A tryptophan lies on the β-sheet of the bacterial ribosomal silencing factor RsfS, offering its broad indole ring to a partner. Around it are other nonpolar side chains, several charged ones, and a helical stretch rich in aromatic residues. The partner considered here is a helical minibinder of 63 residues. Every structure and every statement about binding below comes from calculation, with no experiment behind it.

Target sequence: MTSLEKSHLIREYADDMKALDIETLDIREKTSMADFFVICTGTSDVHVKAICEKVAEKLREHGIKPYRQTERTGDGGGWVLFDYGDVVFHVMQEEKRQFYDLESFWESLPKDPNLSLQESAPTEPVDAS

Starting binder: SEKERILKEFLEEIESFGDPEFTEFAEIMSEWLEGKTLKEVKDLVKYMSKFLKAKYLEKLAQQ

Computed backbone of the complex, before any changes:
């Protein structure tokens, strides 16, 4: 399954759970660490957890498991991060989402030619030569 | 390792702001970055530190 297809599934299942403001960030030219960030908003701690549980369950039915899962709960509500490798999925309450401002962070990063040359150059593994 | 040192220094820098919301962000990002290569981490941490410093200064100015 491609990273784009995976991001579309995540968006679909998050939307089914009534997640708000679902955004997909294409970061392929900014870093080699992932292709897409999918970010959405839950309206409460309970809603955040429900979105996370449903999306993770549905992805598991496709044979897709998170590489890691990290969560924090503090003032302003919850935040959950799922690292699916080529796609990173975030569910946050509105205050946390606006504070973290990941959309602005990634948008402001310049394209890094050193990272792009190392990751997107298909012939560089030729040191397999 | 050098990656662990870089992440530790990043966390200590952000923790020195004394604002738990910034510390939480740095902790979450550091946990994600632990799974990545040294090269990837070195480049991103520089930009993330600048981004968080700018946000912290903006928050202080709005108080």
């Amino acid at each position: 399954m491609t990273s784009l297809e995976k991001s579309h599934l995540i968006r679909e299942y998050a939307d089914d759970m009534k997640a708000l403001d679902i955004e997909t960030l294409d970061i392929r030219e900014k870093t080699s660490m992932a292709d897409f960030f999918v970010i959405c908003t839950g309206t409460s701690d309970v809603h955040v957890k429900a979105i996370c549980e449903k999306v993770a369950e549905k992805l598991r039915e496709h044979g897709i498991k998170p590489y890691r899962q990290t969560e924090r709960t503090g003032d302003g509500g919850g935040w959950v991060l799922f690292d699916y490798g080529d796609v990173v999925f975030h569910v946050m309450q509105e205050e946390k989402r606006q504070f973290y401002d990941l959309e602005s962070f990634w948008e402001s990063l310049p394209k890094d030619p050193n990272l792009s040359l190392q990751e997107s150059a298909p012939t560089e593994p030729v040191d397999a030569s | 390792s050098e990656k662990e040192r870089i992440l530790k220094e990043f966390l200590e820098e952000i923790e020195s702001f004394g604002d738990p919301e910034f510390t939480e962000f740095a902790e979450i990002m550091s946990e994600w970055l632990e799974g990545k290569t040294l090269k990837e981490v070195k480049d991103l941490v520089k930009y993330m530190s600048k981004f968080l410093k700018a946000k912290y200064l903006e928050k202080l100015a709005q108080q």

The binder's second helix crosses that tryptophan, W79, while its third helix meets target M33, F105 and W106. Each trial makes substitutions in the baseline, the best design so far, and is compared with it.

## Trial 1: E21L + I28F

E21L + I28F is predicted to be neutral, and the baseline stays. In the second helix, L21 removes a negative charge near target E95, keeps contact with F99 and adds a backbone hydrogen bond to Y100. F28 spreads beyond target R72 and W79 to T70, E71, V80 and L81. Touching more of the sheet brings no net advantage in this pairing.

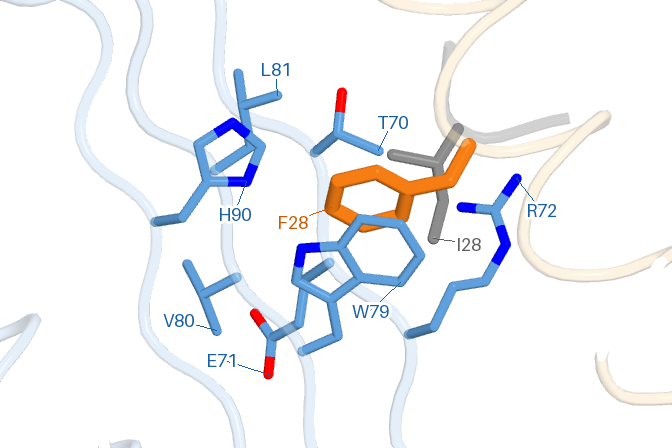
Binder I28F beside target T70, R72, W79 and L81, with the old side chain gray, the new one orange and target residues blue. Each close-up shows one of several predicted models, with close polar atoms joined by dashes; the text follows the consensus of the predictions, so the two can differ.

## Trial 2: E27L + I28R

With E27L + I28R, computed binding goes down. Binder E27 gives up its salt bridge to target R72, which leucine only grazes. R28 hydrogen-bonds to the target backbone at W79 but places a positive charge beside R72. Binder W32 also loses its hydrogen bond to target D83. Charge mismatch is a plausible cause, although the substitutions cannot be judged separately.

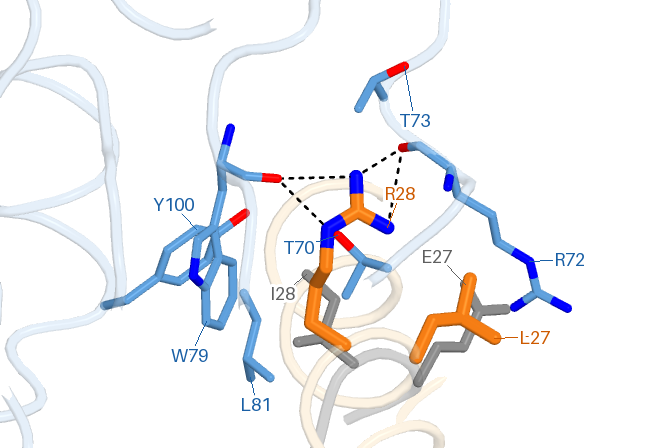
Binder I28R and E27L near target T70, R72 and W79.

## Trial 3: L44M

L44M is favored by the calculation and enters the baseline. From the third helix, leucine rests against target M33, F105 and W106; methionine keeps these partners and also reaches target L109. Its longer, unbranched side chain probably follows this nonpolar surface more closely.

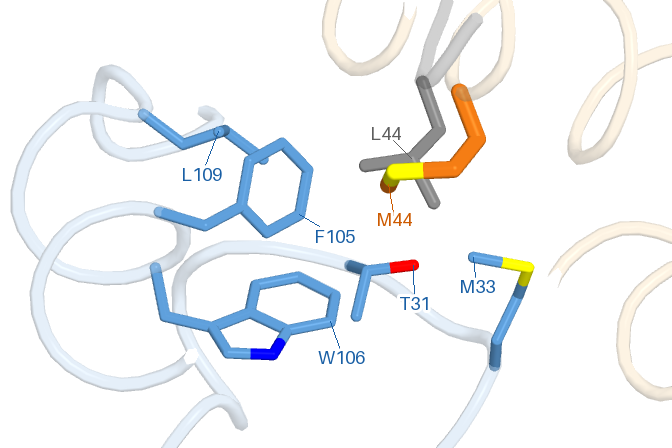
Binder L44M among target M33, F105, W106 and L109.

## Trial 4: E24W + M44Q

E24W + M44Q gives a much poorer predicted binder. In the second helix, W24 lies against target R72, K96 and Y100 but lacks glutamate's salt bridge to K96 and hydrogen bond to Y100. Q44 loses target L109 and sets an amide among nonpolar groups, where shedding water is probably costly. Either substitution could account for much of the decline.

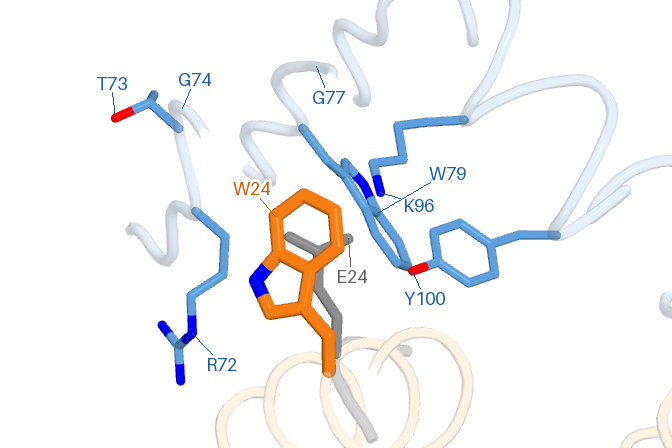
Binder E24W beside target R72, W79, K96 and Y100.

## Trial 5: K8E + F22L

Computed binding holds level with K8E + F22L, so neither is kept. Binder position 8, in the first helix, has no lasting target contact with either charge. At position 22, leucine meets target F99 as phenylalanine does, and binder K59 now touches F99 too. An aromatic ring seems dispensable at 22.

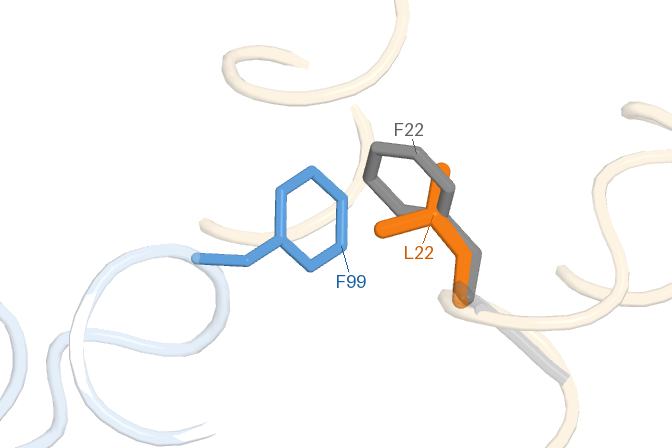
Binder F22L next to target F99.

## Trial 6: F22L + M44L + Y47Q

The F22L + M44L + Y47Q variant is less likely to bind, by the model. L22 retains target F99, but in the third helix L44 loses target L109 and Q47 loses target P110. Reversing the beneficial L44M probably contributes, while the share of the smaller, polar Q47 remains unresolved.

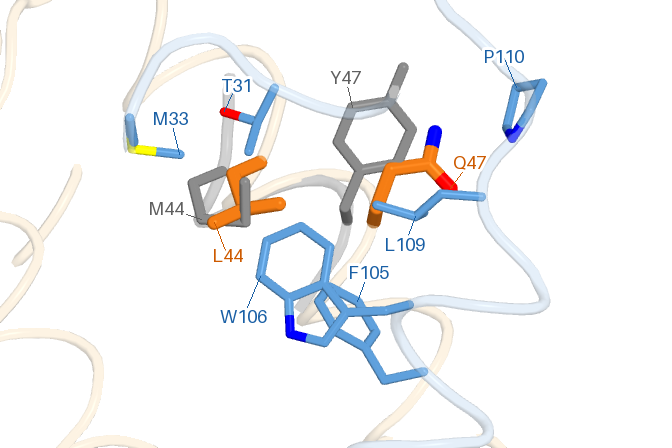
Binder M44L and Y47Q with target M33, F105, W106, L109 and P110.

## Trial 7: F22D

F22D is predicted to be deleterious. Aspartate scarcely reaches target F99, and a new contact between binder E24 and target Y100 does not compensate. Set beside the tolerated leucine, this short, charged residue suggests that position 22 needs nonpolar bulk to cover the target's ring.

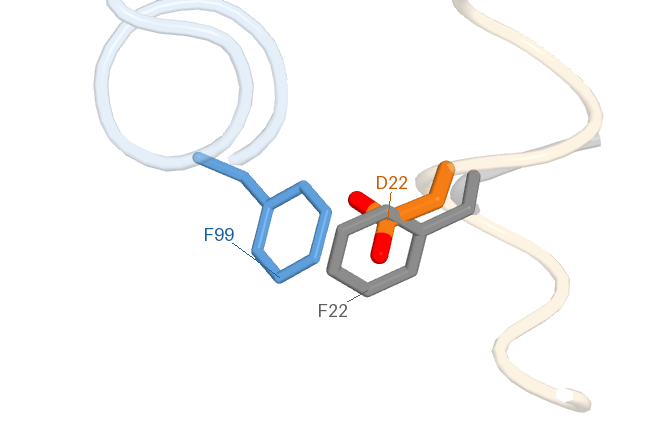
Binder F22D next to target F99.

## Trial 8: I28V + L33R + E34Y

The calculation disfavors I28V + L33R + E34Y. Along the second helix, V28 loses target R72, R33 gives up leucine's contact with target M33, and Y34 trades a salt bridge to target R68 for contact with Y67. Binder E31 also switches its salt bridge from target R72 to R68 and loses hydrogen bonds to R68 and T70. With so much rearranged, no single substitution can be blamed.

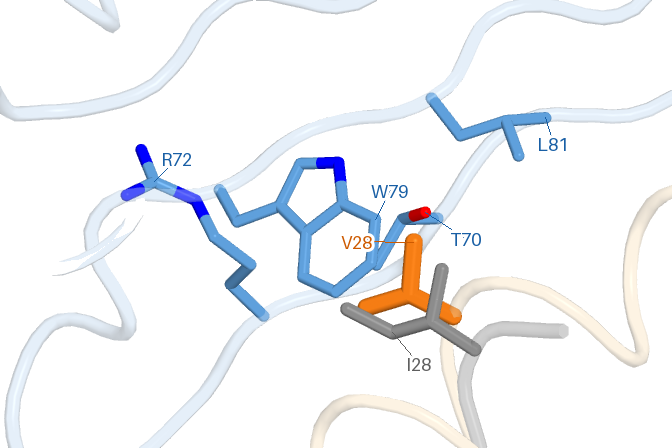
Binder I28V near target T70, R72, W79 and L81.

## Trial 9: E21K + E40H

E21K + E40H leaves computed binding about the same and the baseline unchanged. K21 turns a like-charge pairing with target E95 into a salt bridge. In the third helix, H40 preserves glutamate's hydrogen bond to target S32 and its contact with M33. The new ion pair may earn little because water competes for both charges.

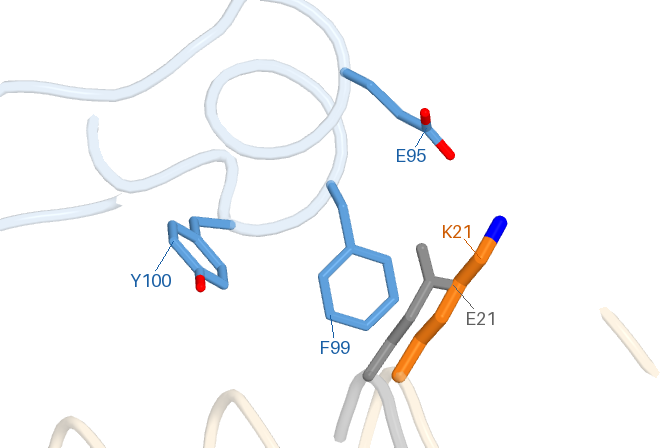
Binder E21K beside target E95, F99 and Y100.

## Trial 10: Y47L

Y47L is neutral in the calculation and is not carried forward. Leucine keeps target F105 and L109 but loses P110, while binder M44 slips out of contact with L109. An aliphatic side chain evidently can serve at 47. The result also cautions against explaining methionine's advantage at 44 by that contact alone.

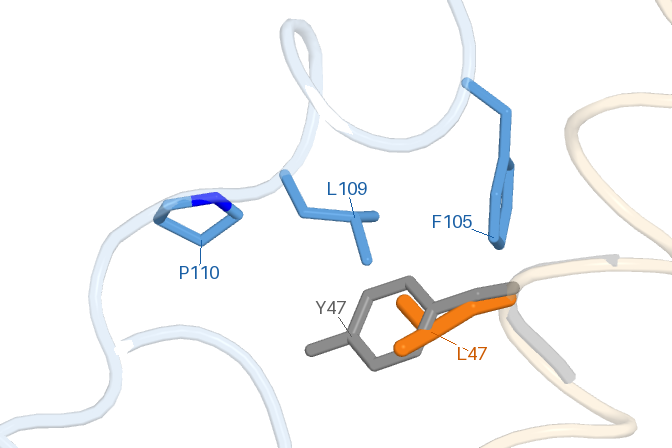
Binder Y47L with target F105, L109 and P110.

## Trial 11: I28V + F51Y

Computed binding goes up with I28V + F51Y, and both join the baseline. The smaller V28 retains target T70, R72, W79 and L81. In the third helix, Y51 keeps target F105, leaves S104 and hydrogen-bonds to the backbone of Y100 and D101, although binder E24 loses its bond to Y100. Tyrosine's added hydroxyl is an attractive explanation, but neither substitution is tested alone.

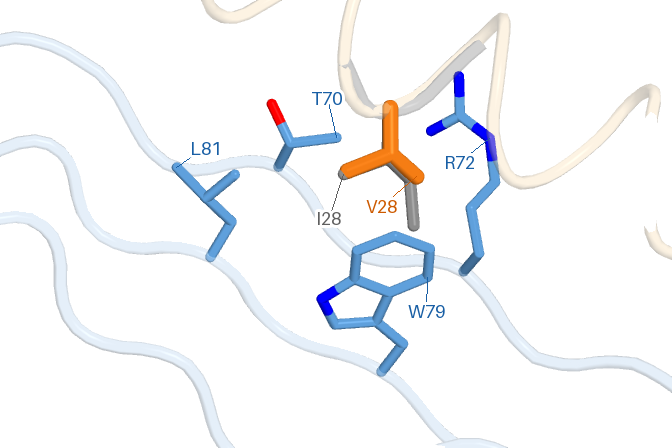
Binder I28V near target T70, R72, W79 and L81.

## Trial 12: E21M + E24Q + K55F

E21M + E24Q + K55F makes a better predicted binder and becomes the baseline. M21 adds contact with target K96. Q24 replaces the salt bridge to target K96 with hydrogen bonds to K96, Y100 and the G76 backbone, as suits an amide that can both donate and accept. In the third helix, F55 lies against target F99, whose backbone formerly bonded to lysine.

Binder F25 and M29 now reach target F105 as well, and binder Y47 hydrogen-bonds to its backbone, while some packing against target S32, L109 and P110 is lost. Closer coverage of the aromatic residues may underlie the gain, which belongs to the set as a whole.

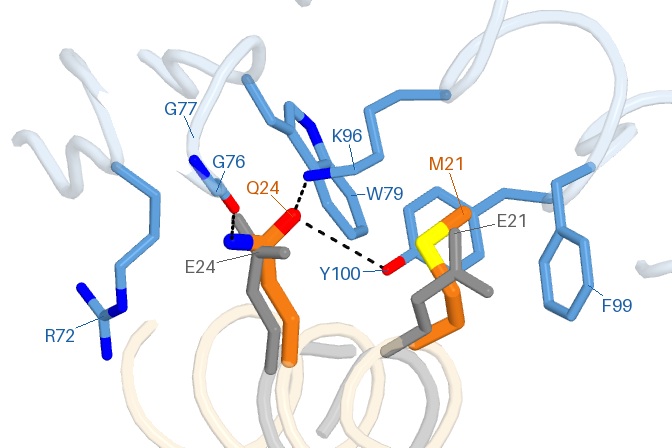
Binder E24Q and E21M among target R72, G76, K96, F99 and Y100.

## Trial 13: F22R

By the model, the F22R variant is far less likely to bind. Arginine hardly meets target F99, and other contacts are unchanged. Both charges have now been disfavored at binder position 22, which points to a need for nonpolar packing, though the contacts alone do not explain the size of this drop.

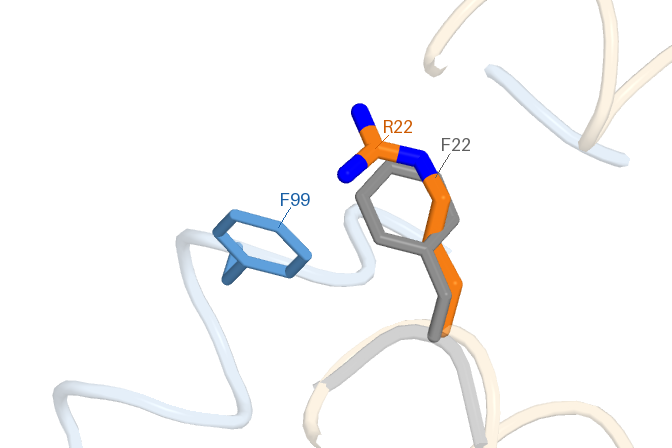
Binder F22R next to target F99.

## Trial 14: F25I + V28L + Y51M

F25I + V28L + Y51M is predicted to be strongly deleterious. In the baseline, binder F25 spans target W79, Y100, L102 and F105, V28 sits on the sheet, and Y51 now rests against target F105 and S108. The variant cannot be placed reliably on RsfS, so its contacts are unknown. Removing aromatic rings from both helices may undermine the fit.

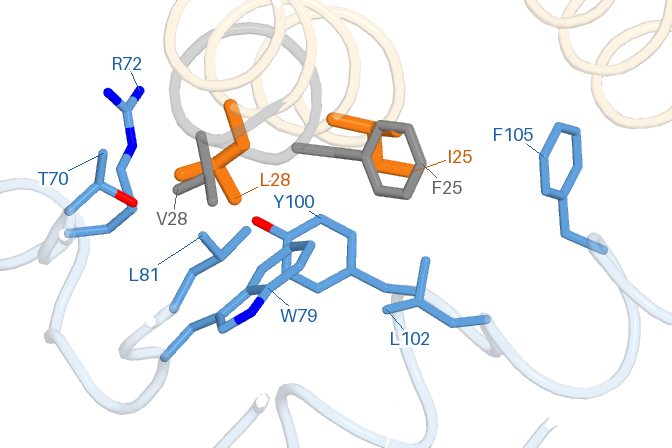
Binder V28L and F25I with target W79, L81, Y100, L102 and F105.

## Trial 15: M21L + Y47A + M48F

M21L + Y47A + M48F yields a poorer predicted binder. L21 keeps methionine's partners and adds target D75, and F48 still meets target F105. A47, however, loses target S108 and L109 along with tyrosine's hydrogen bonds to the backbone. Binder F25 and M29 also part from F105, though binder Y51 regains a bond to target Y100. Thinner packing around F105 is a likely contributor.

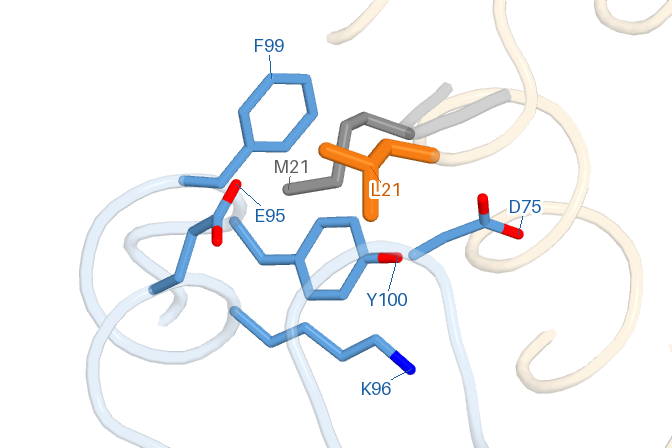
Binder M21L near target D75, K96, F99 and Y100.

## Trial 16: F25D + Y51L + F55P

Computed binding goes down sharply with F25D + Y51L + F55P. D25 forms a salt bridge to target K96 and a hydrogen bond to Y100 but abandons W79, L102 and F105. L51 shifts to target F99 and Y100, and binder M21 and Q24 lose hydrogen bonds. P55 still touches target F99, yet proline may distort its helix. The new polar contacts appear a poor exchange for aromatic packing.

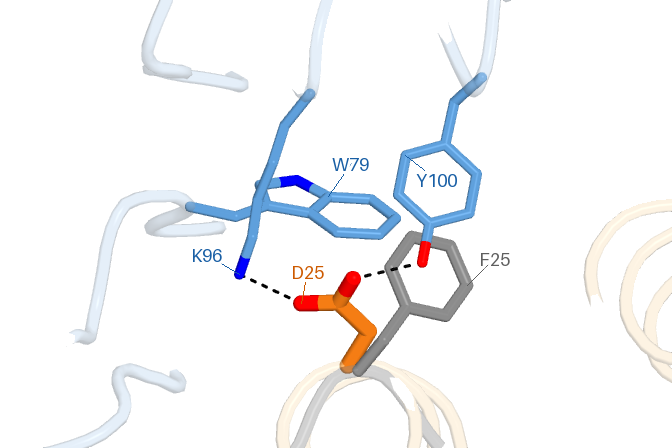
Binder F25D near target W79, K96 and Y100, with the old binder laid onto the new pose.

## Trial 17: M21W + M29V + G35E

M21W + M29V + G35E is heavily disfavored by the calculation. W21 adds contact with target E95, and E35 forms a salt bridge to target R68, which glycine only brushes. The shorter V29 loses target W79 and F105, and binder Q24 and Y47 lose hydrogen bonds to the target backbone at G76 and F105. Additions toward the ends of the helix seem unable to offset losses in its middle.

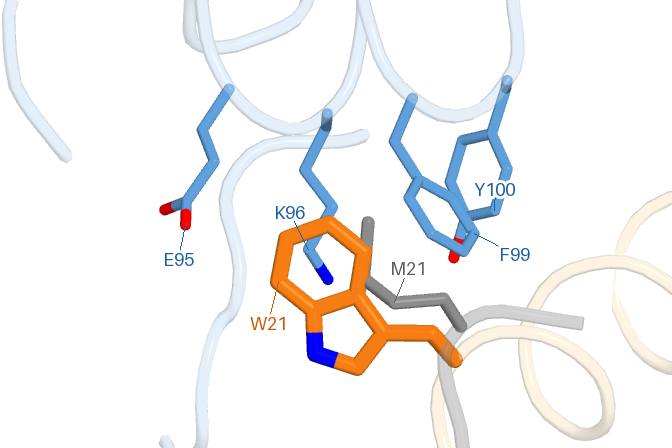
Binder M21W beside target E95, K96, F99 and Y100.

## Trial 18: M21Y + V28L + G35E

M21Y + V28L + G35E is a far poorer predicted binder. Y21 hydrogen-bonds to target E95, L28 adds target E71, and E35 again pairs with target R68. Meanwhile binder Q24 loses its bond to target G76, and binder M29 loses target F105. This trial and the previous one share G35E and a bulky ring at 21; either might displace the helix, but neither is isolated.

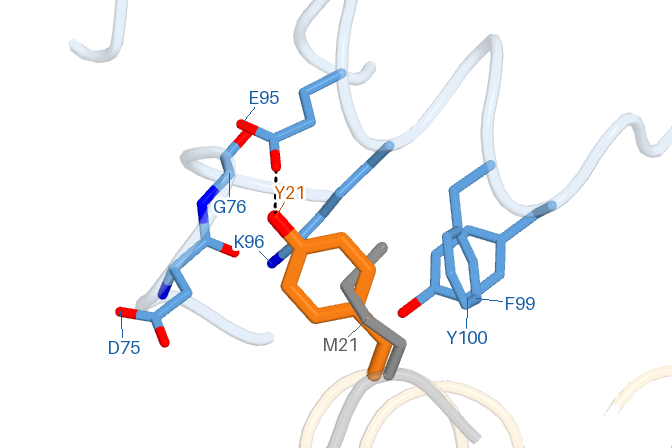
Binder M21Y near target G76, E95, F99 and Y100.

## The resulting design

The best design is the baseline from trial 12, carrying E21M + E24Q + I28V + L44M + F51Y + K55F. It is a far better predicted binder than the start, and its interface is modelled with confidence.

Final binder: SEKERILKEFLEEIESFGDPMFTQFAEVMSEWLEGKTLKEVKDMVKYMSKYLKAFYLEKLAQQ

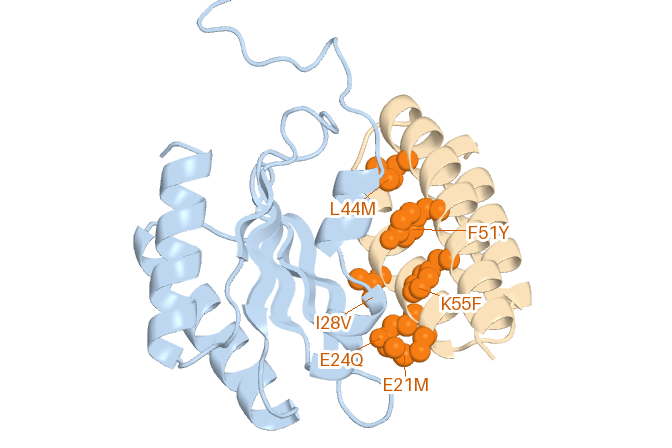
The whole final complex, with the target pale blue, the binder pale orange and side chains that differ from the start as orange spheres.

The predictions favor a continuous nonpolar face over target W79, F99 and F105. On the binder's second helix, this means an aromatic F25, a compact V28, a long M29 and phenylalanine or leucine at 22. On the third, it means methionine at 44, tyrosine or leucine at 47, and the rings of Y51 and F55. Single substitutions support the preferences at 22, 44 and 47; the rest are inferred from combinations. Binder W32, never varied, lies among target M33, F37, L81, V88 and W106 and hydrogen-bonds to D83.

Around this face, the favored design has a flexible methionine at 21, a hydrogen-bonding glutamine at 24, and glutamates at 27, 31 and 34 opposite target R72 and R68. The calculations argue against charge at 22, and against combinations that strip the ring from 25, shorten 29, make 44 polar, put arginine beside target R72, or pair a bulky 21 with G35E. An extra salt bridge at the rim brings no predicted gain in any variant that makes one, so preserving the central packing comes first.